Scientist: The target is a transposase IS200-like domain-containing protein.

Target sequence: MPRRPRLELPGFPLHITQRGVNRGAVFLDGADHSRYRALLVDALKTRDIALHAYALMTNHVHLLLTPPAPGTLSPAMRVLGQRYVPAFNRKHRRTDTLWEGGFKSCIVDLERYLLRVHRYIELNPVRAAMTTAAEDDQWSSARFSLGITADPTLSPHPAYLALGADPAGRAAYYRQWLNQGVTGE

Starting minibinder: MTKEELKKLDIHELFAVIIQAAQKGDVEQFGLAKDVKFSHLDEDPGNYDDLKREVQQMYEELKEEMANR

The predicted pose of the binder on its target:
Amino acid sequence: MPRRPRLELPGFPLHITQRGVNRGAVFLDGADHSRYRALLVDALKTRDIALHAYALMTNHVHLLLTPPAPGTLSPAMRVLGQRYVPAFNRKHRRTDTLWEGGFKSCIVDLERYLLRVHRYIELNPVRAAMTTAAEDDQWSSARFSLGITADPTLSPHPAYLALGADPAGRAAYYRQWLNQGVTGE
Amino acid sequence: MTKEELKKLDIHELFAVIIQAAQKGDVEQFGLAKDVKFSHLDEDPGNYDDLKREVQQMYEELKEEMANR
Repeated sequence: MPRRPRLELPGFPLHITQRGVNRGAVFLDGADHSRYRALLVDALKTRDIALHAYALMTNHVHLLLTPPAPGTLSPAMRVLGQRYVPAFNRKHRRTDTLWEGGFKSCIVDLERYLLRVHRYIELNPVRAAMTTAAEDDQWSSARFSLGITADPTLSPHPAYLALGADPAGRAAYYRQWLNQGVTGE
Repeated sequence: MTKEELKKLDIHELFAVIIQAAQKGDVEQFGLAKDVKFSHLDEDPGNYDDLKREVQQMYEELKEEMANR
């Protein structure tokens, strides 16, 4: 008897993680980061998946994204892996699996937790001691969220947009939000 | 999930369990996942004091919310 397909409500944000085998690096230089980000954008935009936040850590990735319908995310992530992994392996003369299995996903179905997940993602470089400030890491969405640079890969989530009427107001509010996550207040 | 199952998860998987527990109002699951995550973070060379404070605050807020119904 076939399993009943699991229905996911369209428009729910997902926190996505994917980790390298044996905690191994999935990016060895800036060109690797750039290639992954370009391929990610292509894979997501082809399927109308909105990317809200990301952090491309040395040995894993975090994404916050909203697929338009059930069944759209897995093909996008598959195409991304099919393009990135052979390029990484060829460049670095590897023959092994890169990712430890498939991506993990967690639905964020209450909006009040959206910004906590958003902050969790963008503070990972600070908490892992890769940088002192979130905006110093060029491979996360923090520079956009803090109003420092445009990031055309992103479709900001309504919870972030609701922080203010214009980009400067949203960035100022979000900076205070990030500071609370570092100082505890 | 049991404490033994949670111990097999990494710190980011545990964060996902915490968020899901918060969204469902599941105080017991939140508390177990939090304790396991803090134990894992104690072994990690990063600085997670601020994250621990945030997660503990979320836990206290959830407990109050569920107590007041």

Colleague: All structures, and all verdicts on whether binding rises, falls or holds, are computed rather than measured.

Scientist: What does Phe15Thr/Ala16Phe/Met58Gln do to the binder?

Colleague: It is predicted to bind far worse than the start. Originally, Phe15 in helix 2 rests against target His15, Val117 and Tyr120, Ala16 meets target Cys106, and Met58 in helix 4 lies against target Tyr113 and Arg116. The variant cannot be placed reliably, so lost hydrophobic contact and crowding at position 16 are only possible explanations.

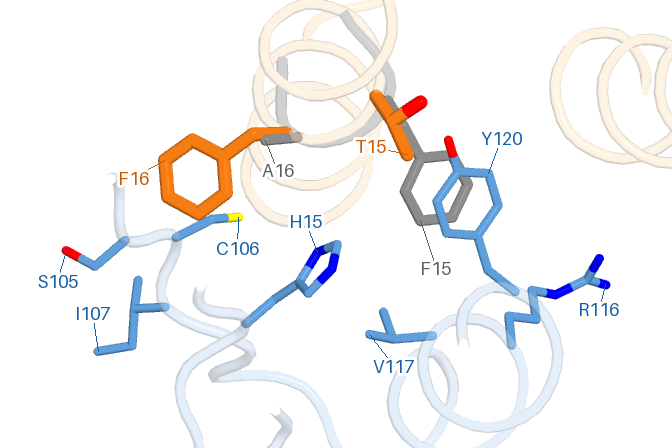
Phe15Thr/Ala16Phe overlaid on the earlier pose, with old side chains gray, new ones orange, and target residues, including His15, Cys106 and Tyr120, blue. Throughout, dashed lines are the polar contacts of just the one model drawn; the discussion ignores those that don't recur across predictions.

Scientist: What about His12Asp, in helix 2?

Colleague: That scores far above the start and becomes the best design so far. Aspartate keeps the hydrogen bonds to target His60 and Tyr120 and still touches target His62, though it stops packing against His60. A small, negative side chain may suit this histidine-rich patch better than another ring.

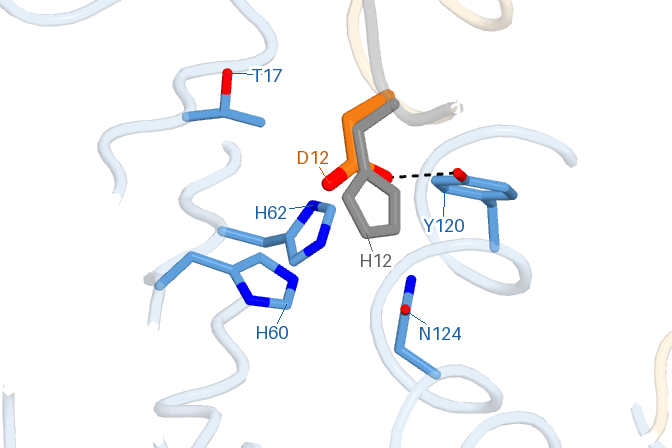
His12Asp beside target His60, His62 and Tyr120.

Scientist: And adding Tyr48Phe/Glu54Asp/Glu61Gln?

Colleague: It is predicted to weaken binding, so it is dropped. Either ring at loop position 48 leans on target Arg127. In helix 4, the shorter Asp54 keeps salt bridges to target Arg116 and Arg119 but loses Arg127, and neutral Gln61 gives up a bridge to Arg116. Reduced charge pairing is a plausible cause.

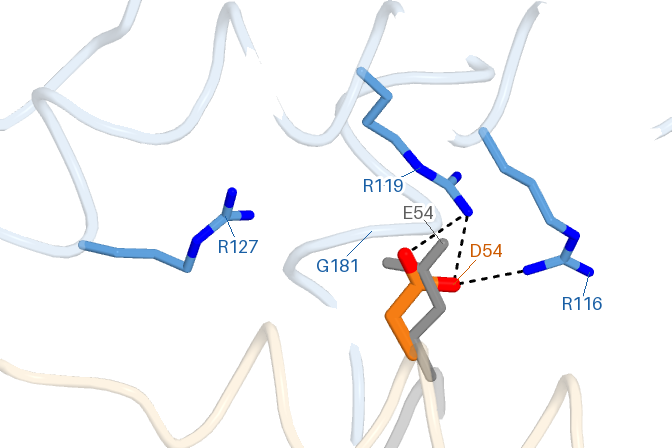
Glu54Asp with target Arg116, Arg119 and Arg127.

Scientist: How does Gln20Val fare?

Colleague: It scores below the best design so far. There, Gln20 in helix 2 lies against target Cys106 and hydrogen-bonds to the backbone of target Ile107. Valine only grazes both, and its short, nonpolar side chain cannot make that bond.

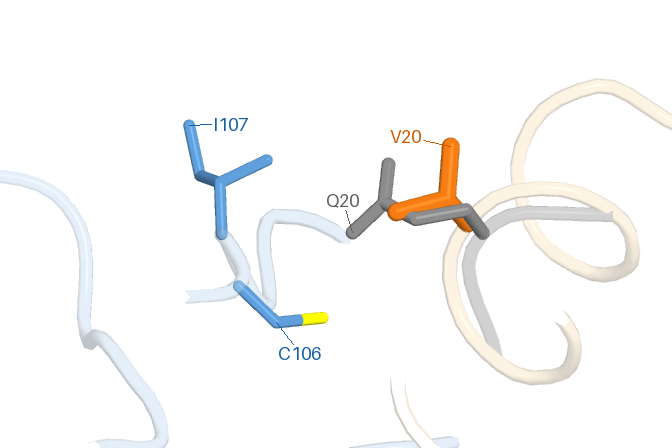
Gln20Val next to target Cys106 and Ile107.

Scientist: What happens with Phe15Val/Gly46Ile/Asp50Thr?

Colleague: Predicted binding is far worse, with no dependable placement on the target. The swaps remove the ring covering target Val117 and Tyr120, add bulk to a loop near target Arg127, and take away the helix 4 charge paired with that arginine. Any of these could be responsible.

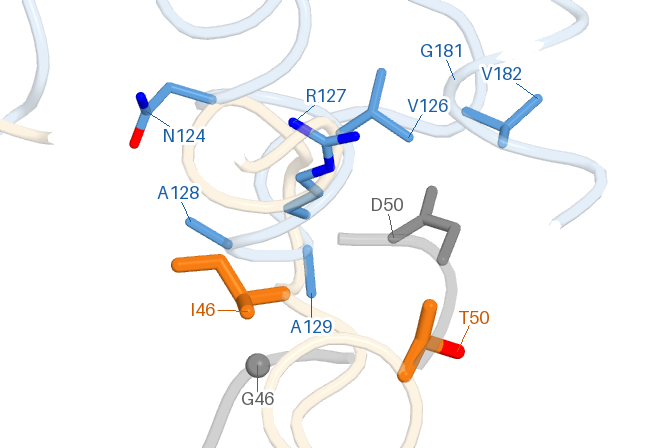
Gly46Ile/Asp50Thr overlaid on the earlier pose near target Arg127, Ala128 and Val182.

Scientist: And Gln20Met/Asp50Glu/Glu54Asp?

Colleague: It scores about level with the His12Asp design, which stays. Met20 trades the hydrogen bond to target Ile107 for packing against it, while Glu50 preserves the contacts with target Arg127, Gly181 and Val182. Asp54 again loses target Arg127 but adds a backbone hydrogen bond with target Arg116. Gains and losses may cancel.

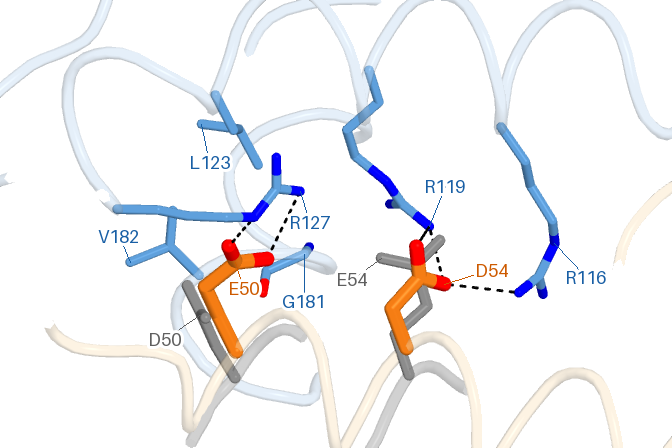
Asp50Glu/Glu54Asp among target Arg116, Arg119, Arg127 and Val182.

Scientist: What comes of Gln23Arg/Asp50Ile/Arg53Ser?

Colleague: This design is predicted to bind far worse, and its position is uncertain. Gln23 in helix 2 normally hydrogen-bonds to the backbone of target Ile107, Asp109 and Leu110. Its amide both donates and accepts hydrogen bonds, which arginine's side chain cannot copy. Asp50's bridge to target Arg127 and Arg53's contact with target Gly184 are also at stake, so the cause is not isolated.

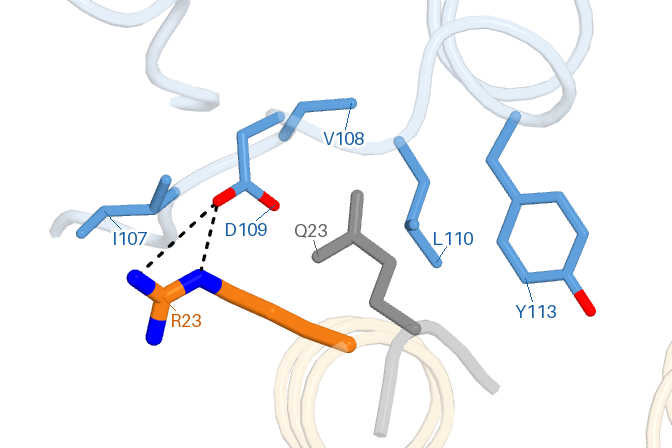
Gln23Arg by target Ile107, Asp109, Leu110 and Tyr113.

Scientist: How about Phe15Tyr/Ala16Asn/Asn47Glu?

Colleague: It is predicted to strengthen binding, and all three swaps join Asp12. Asn16 stays against target Cys106 and adds a hydrogen bond to target His15. Tyr15 still covers target Val117 and Tyr120, and Glu47 retains the loop's backbone hydrogen bond with target Arg127. The new bond may help, but no single swap can take the credit.

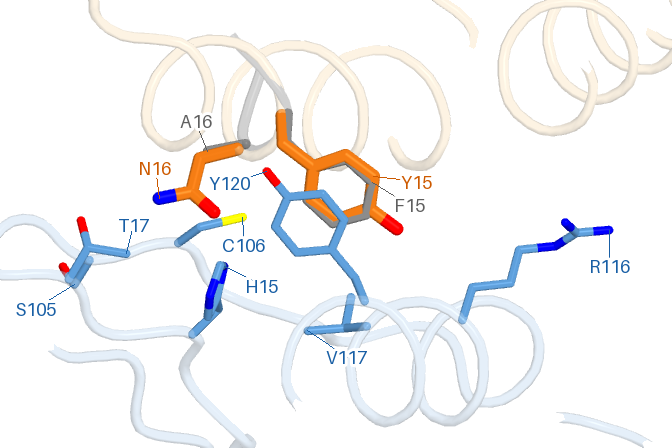
Phe15Tyr/Ala16Asn with target His15, Cys106, Val117 and Tyr120.

Scientist: From there, what does Tyr15Trp/Gln23His/Glu61Trp do?

Colleague: It scores far below the best design so far and yields no trustworthy complex. Tryptophan may be too large where Tyr15 meets target Val117 and Tyr120, and histidine may miss Gln23's bonds to the target backbone. Glu61 only brushes target Arg116 beforehand, so it has little contact to lose.

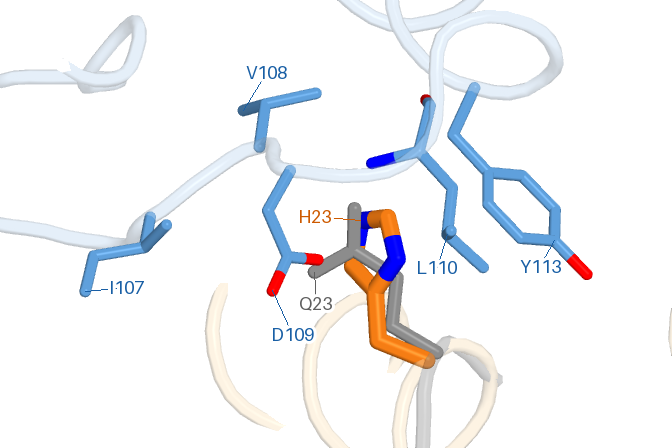
Gln23His overlaid on the earlier pose beside target Ile107, Asp109 and Leu110.

Scientist: And Lys7Arg/Glu43Asp/Val55Ile?

Colleague: Predicted binding is essentially unchanged, and the swaps are not kept. They are conservative changes in helices 1, 3 and 4, with no lasting target contact before or after. Elsewhere, binder Asp12 gains a salt bridge to target Arg19 as binder Asp10 stops packing against it.

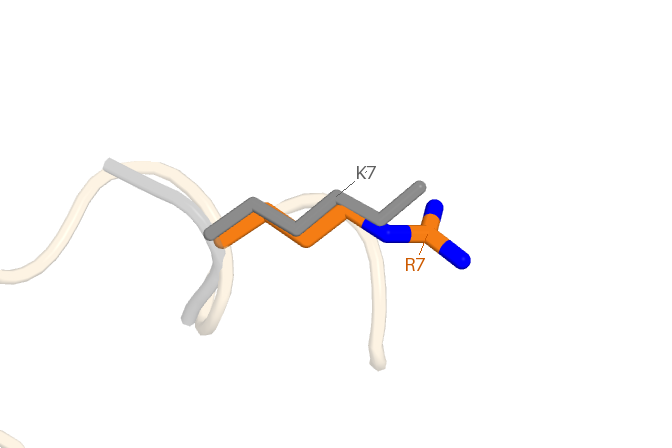
Lys7Arg, with no target residue near enough to draw.

Scientist: What about Tyr15Phe/His40Lys/Glu54Asp?

Colleague: That is predicted to weaken binding greatly. Phe15 keeps the ring's contacts and adds target His15, while position 40 in helix 3 stays off the target. Asp54 holds target Arg119 but loses Arg116, and binder Glu47 loses its backbone bond to target Arg127. Those losses may matter, as may the missing hydroxyl, although Asp54 is tolerated in an earlier combination.

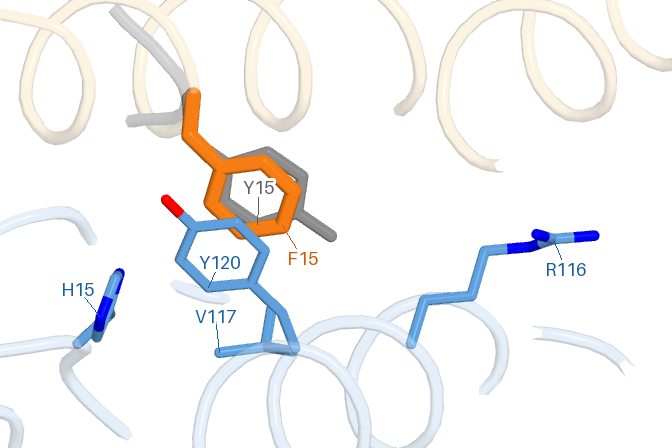
Tyr15Phe against target His15, Val117 and Tyr120.

Scientist: What does Gly46Lys do alone?

Colleague: It is predicted to bind far worse. The loop glycine only skims target Arg127, and lysine finds no stable partner. However, binder Glu47 loses its backbone bond to that arginine, and Tyr15 loses contact with target Val117. Glycine may allow a loop shape that lysine disfavors.

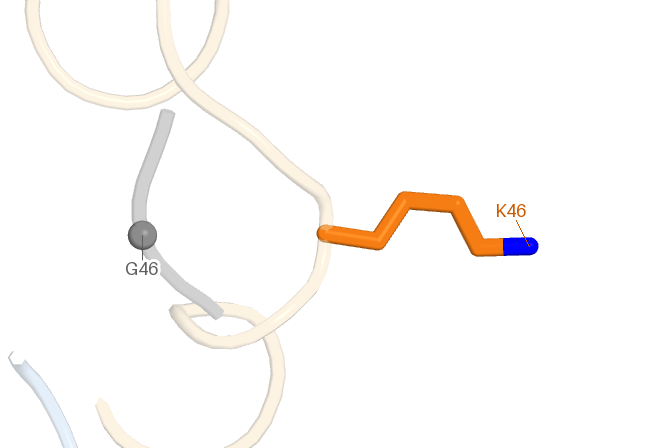
Gly46Lys, with the old binder overlaid on the new pose and no target residue near enough to draw.

Scientist: How does Gln23Lys/Met58Ala/Glu61Leu fare?

Colleague: These swaps are predicted to weaken binding sharply, leaving no reliable arrangement on the target. Lysine probably cannot reproduce Gln23's bonds to the target backbone, and alanine removes most of the side chain lying against target Tyr113 and Arg116. Leu61 also removes a negative charge near that arginine.

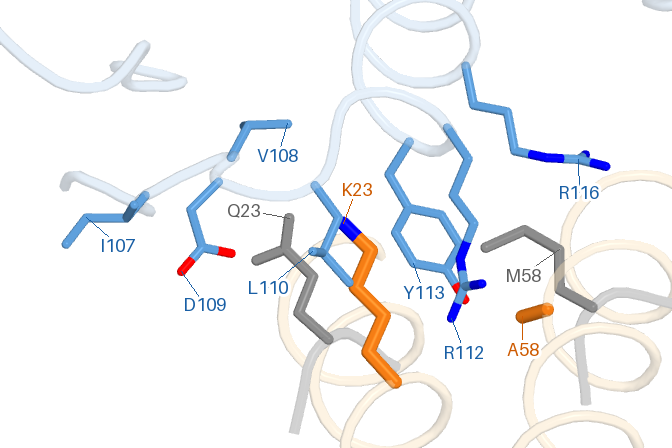
Gln23Lys/Met58Ala overlaid on the earlier pose near target Asp109, Leu110, Tyr113 and Arg116.

Scientist: And Asp50Leu?

Colleague: It scores far below the best design so far. Asp50, early in helix 4, touches target Gly181 and Val182, whereas leucine keeps only Val182. Again Glu47's bond to target Arg127 and Tyr15's contact with target Val117 disappear. A hydrophobic side chain near that arginine may unsettle how the binder sits.

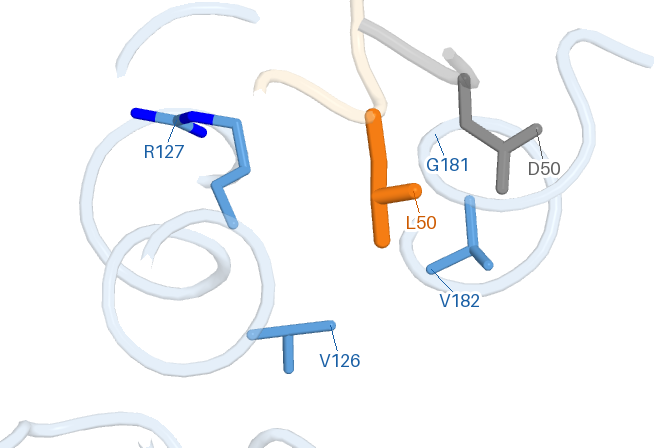
Asp50Leu near target Arg127, Gly181 and Val182, with the old binder overlaid on the new pose.

Scientist: What comes of Glu13Asp/Leu51Trp/Glu54Trp?

Colleague: That design is predicted to bind far worse and cannot be placed with confidence. Asp13 in helix 2 shortens the side chain paired with target Lys104. In helix 4, Trp51 may crowd leucine's place against target Tyr120 and Arg127, and Trp54 cannot form salt bridges to target Arg116 and Arg119. Each could contribute.

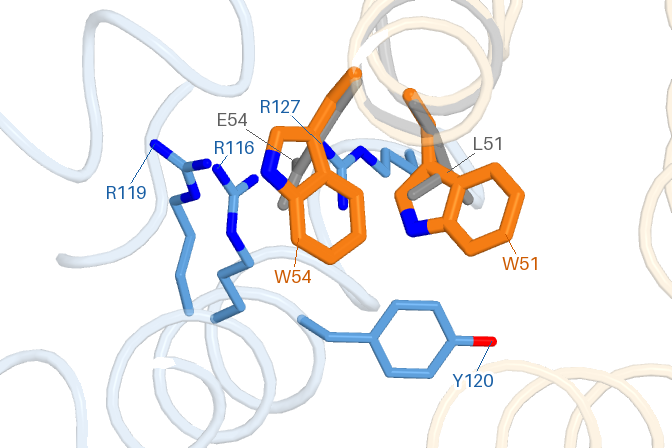
Leu51Trp/Glu54Trp overlaid on the earlier pose by target Arg116, Arg119, Tyr120 and Arg127.

Scientist: What happens with Glu47Asn/Asp49Gly/Asp50Glu?

Colleague: It is predicted to bind better and becomes the best design so far. The longer Glu50 lies along target Val182, Thr183 and Gly184, hydrogen-bonding to the Gly184 backbone. Restored Asn47 keeps the backbone bond with target Arg127, and position 49 has no persistent contact either way. Glutamate's reach may explain the gain, though the swaps are not separated, and Glu50 brings no net gain in an earlier combination.

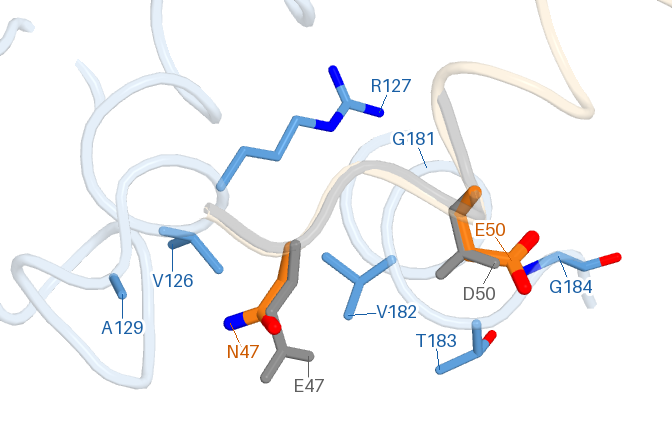
Glu47Asn/Asp50Glu with target Arg127, Val182, Thr183 and Gly184.

Scientist: What does Asp12Asn do to that design?

Colleague: It is predicted to weaken binding greatly. Asp12 forms a salt bridge with target Arg19 and hydrogen bonds with target His60, His62 and Tyr120. With asparagine, the binder shifts and this residue touches target Ile107 instead. The side chains are similar in size, which points to the charge.

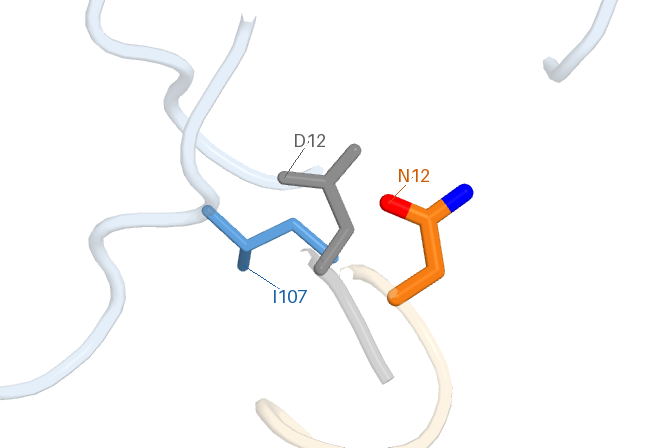
Asp12Asn beside target Ile107, with the old binder overlaid on the new pose.

Scientist: Which design is best overall?

Colleague: The one carrying His12Asp/Phe15Tyr/Ala16Asn/Asp49Gly/Asp50Glu, which is predicted to bind far better than the start.

Its sequence: MTKEELKKLDIDELYNVIIQAAQKGDVEQFGLAKDVKFSHLDEDPGNYGELKREVQQMYEELKEEMANR

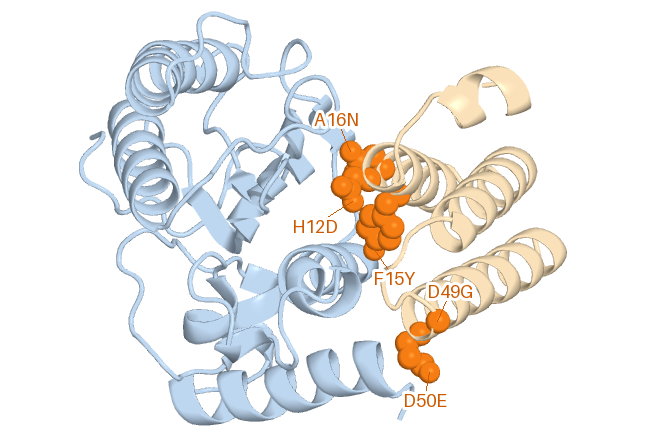
The final complex, with the target pale blue, the binder pale orange and side chains that differ from the start as orange spheres.

Scientist: So what does this target want from a binder?

Colleague: In helix 2, the predictions favor aspartate at 12, facing the target's histidines and Arg19. They also favor Tyr15 against target Val117 and Tyr120, Asn16 toward target His15, a long side chain at 20, and Gln23 along the target backbone. In helix 4, they favor an acid at 50, Leu51 and Met58 for packing, and Glu54 toward the target's arginines. Much of that rests on combined swaps. The changes they most clearly disfavor are neutralizing Asp12, putting valine at 20 or leucine at 50, and replacing Gly46 with lysine, which disturbs the loop's backbone bond to target Arg127.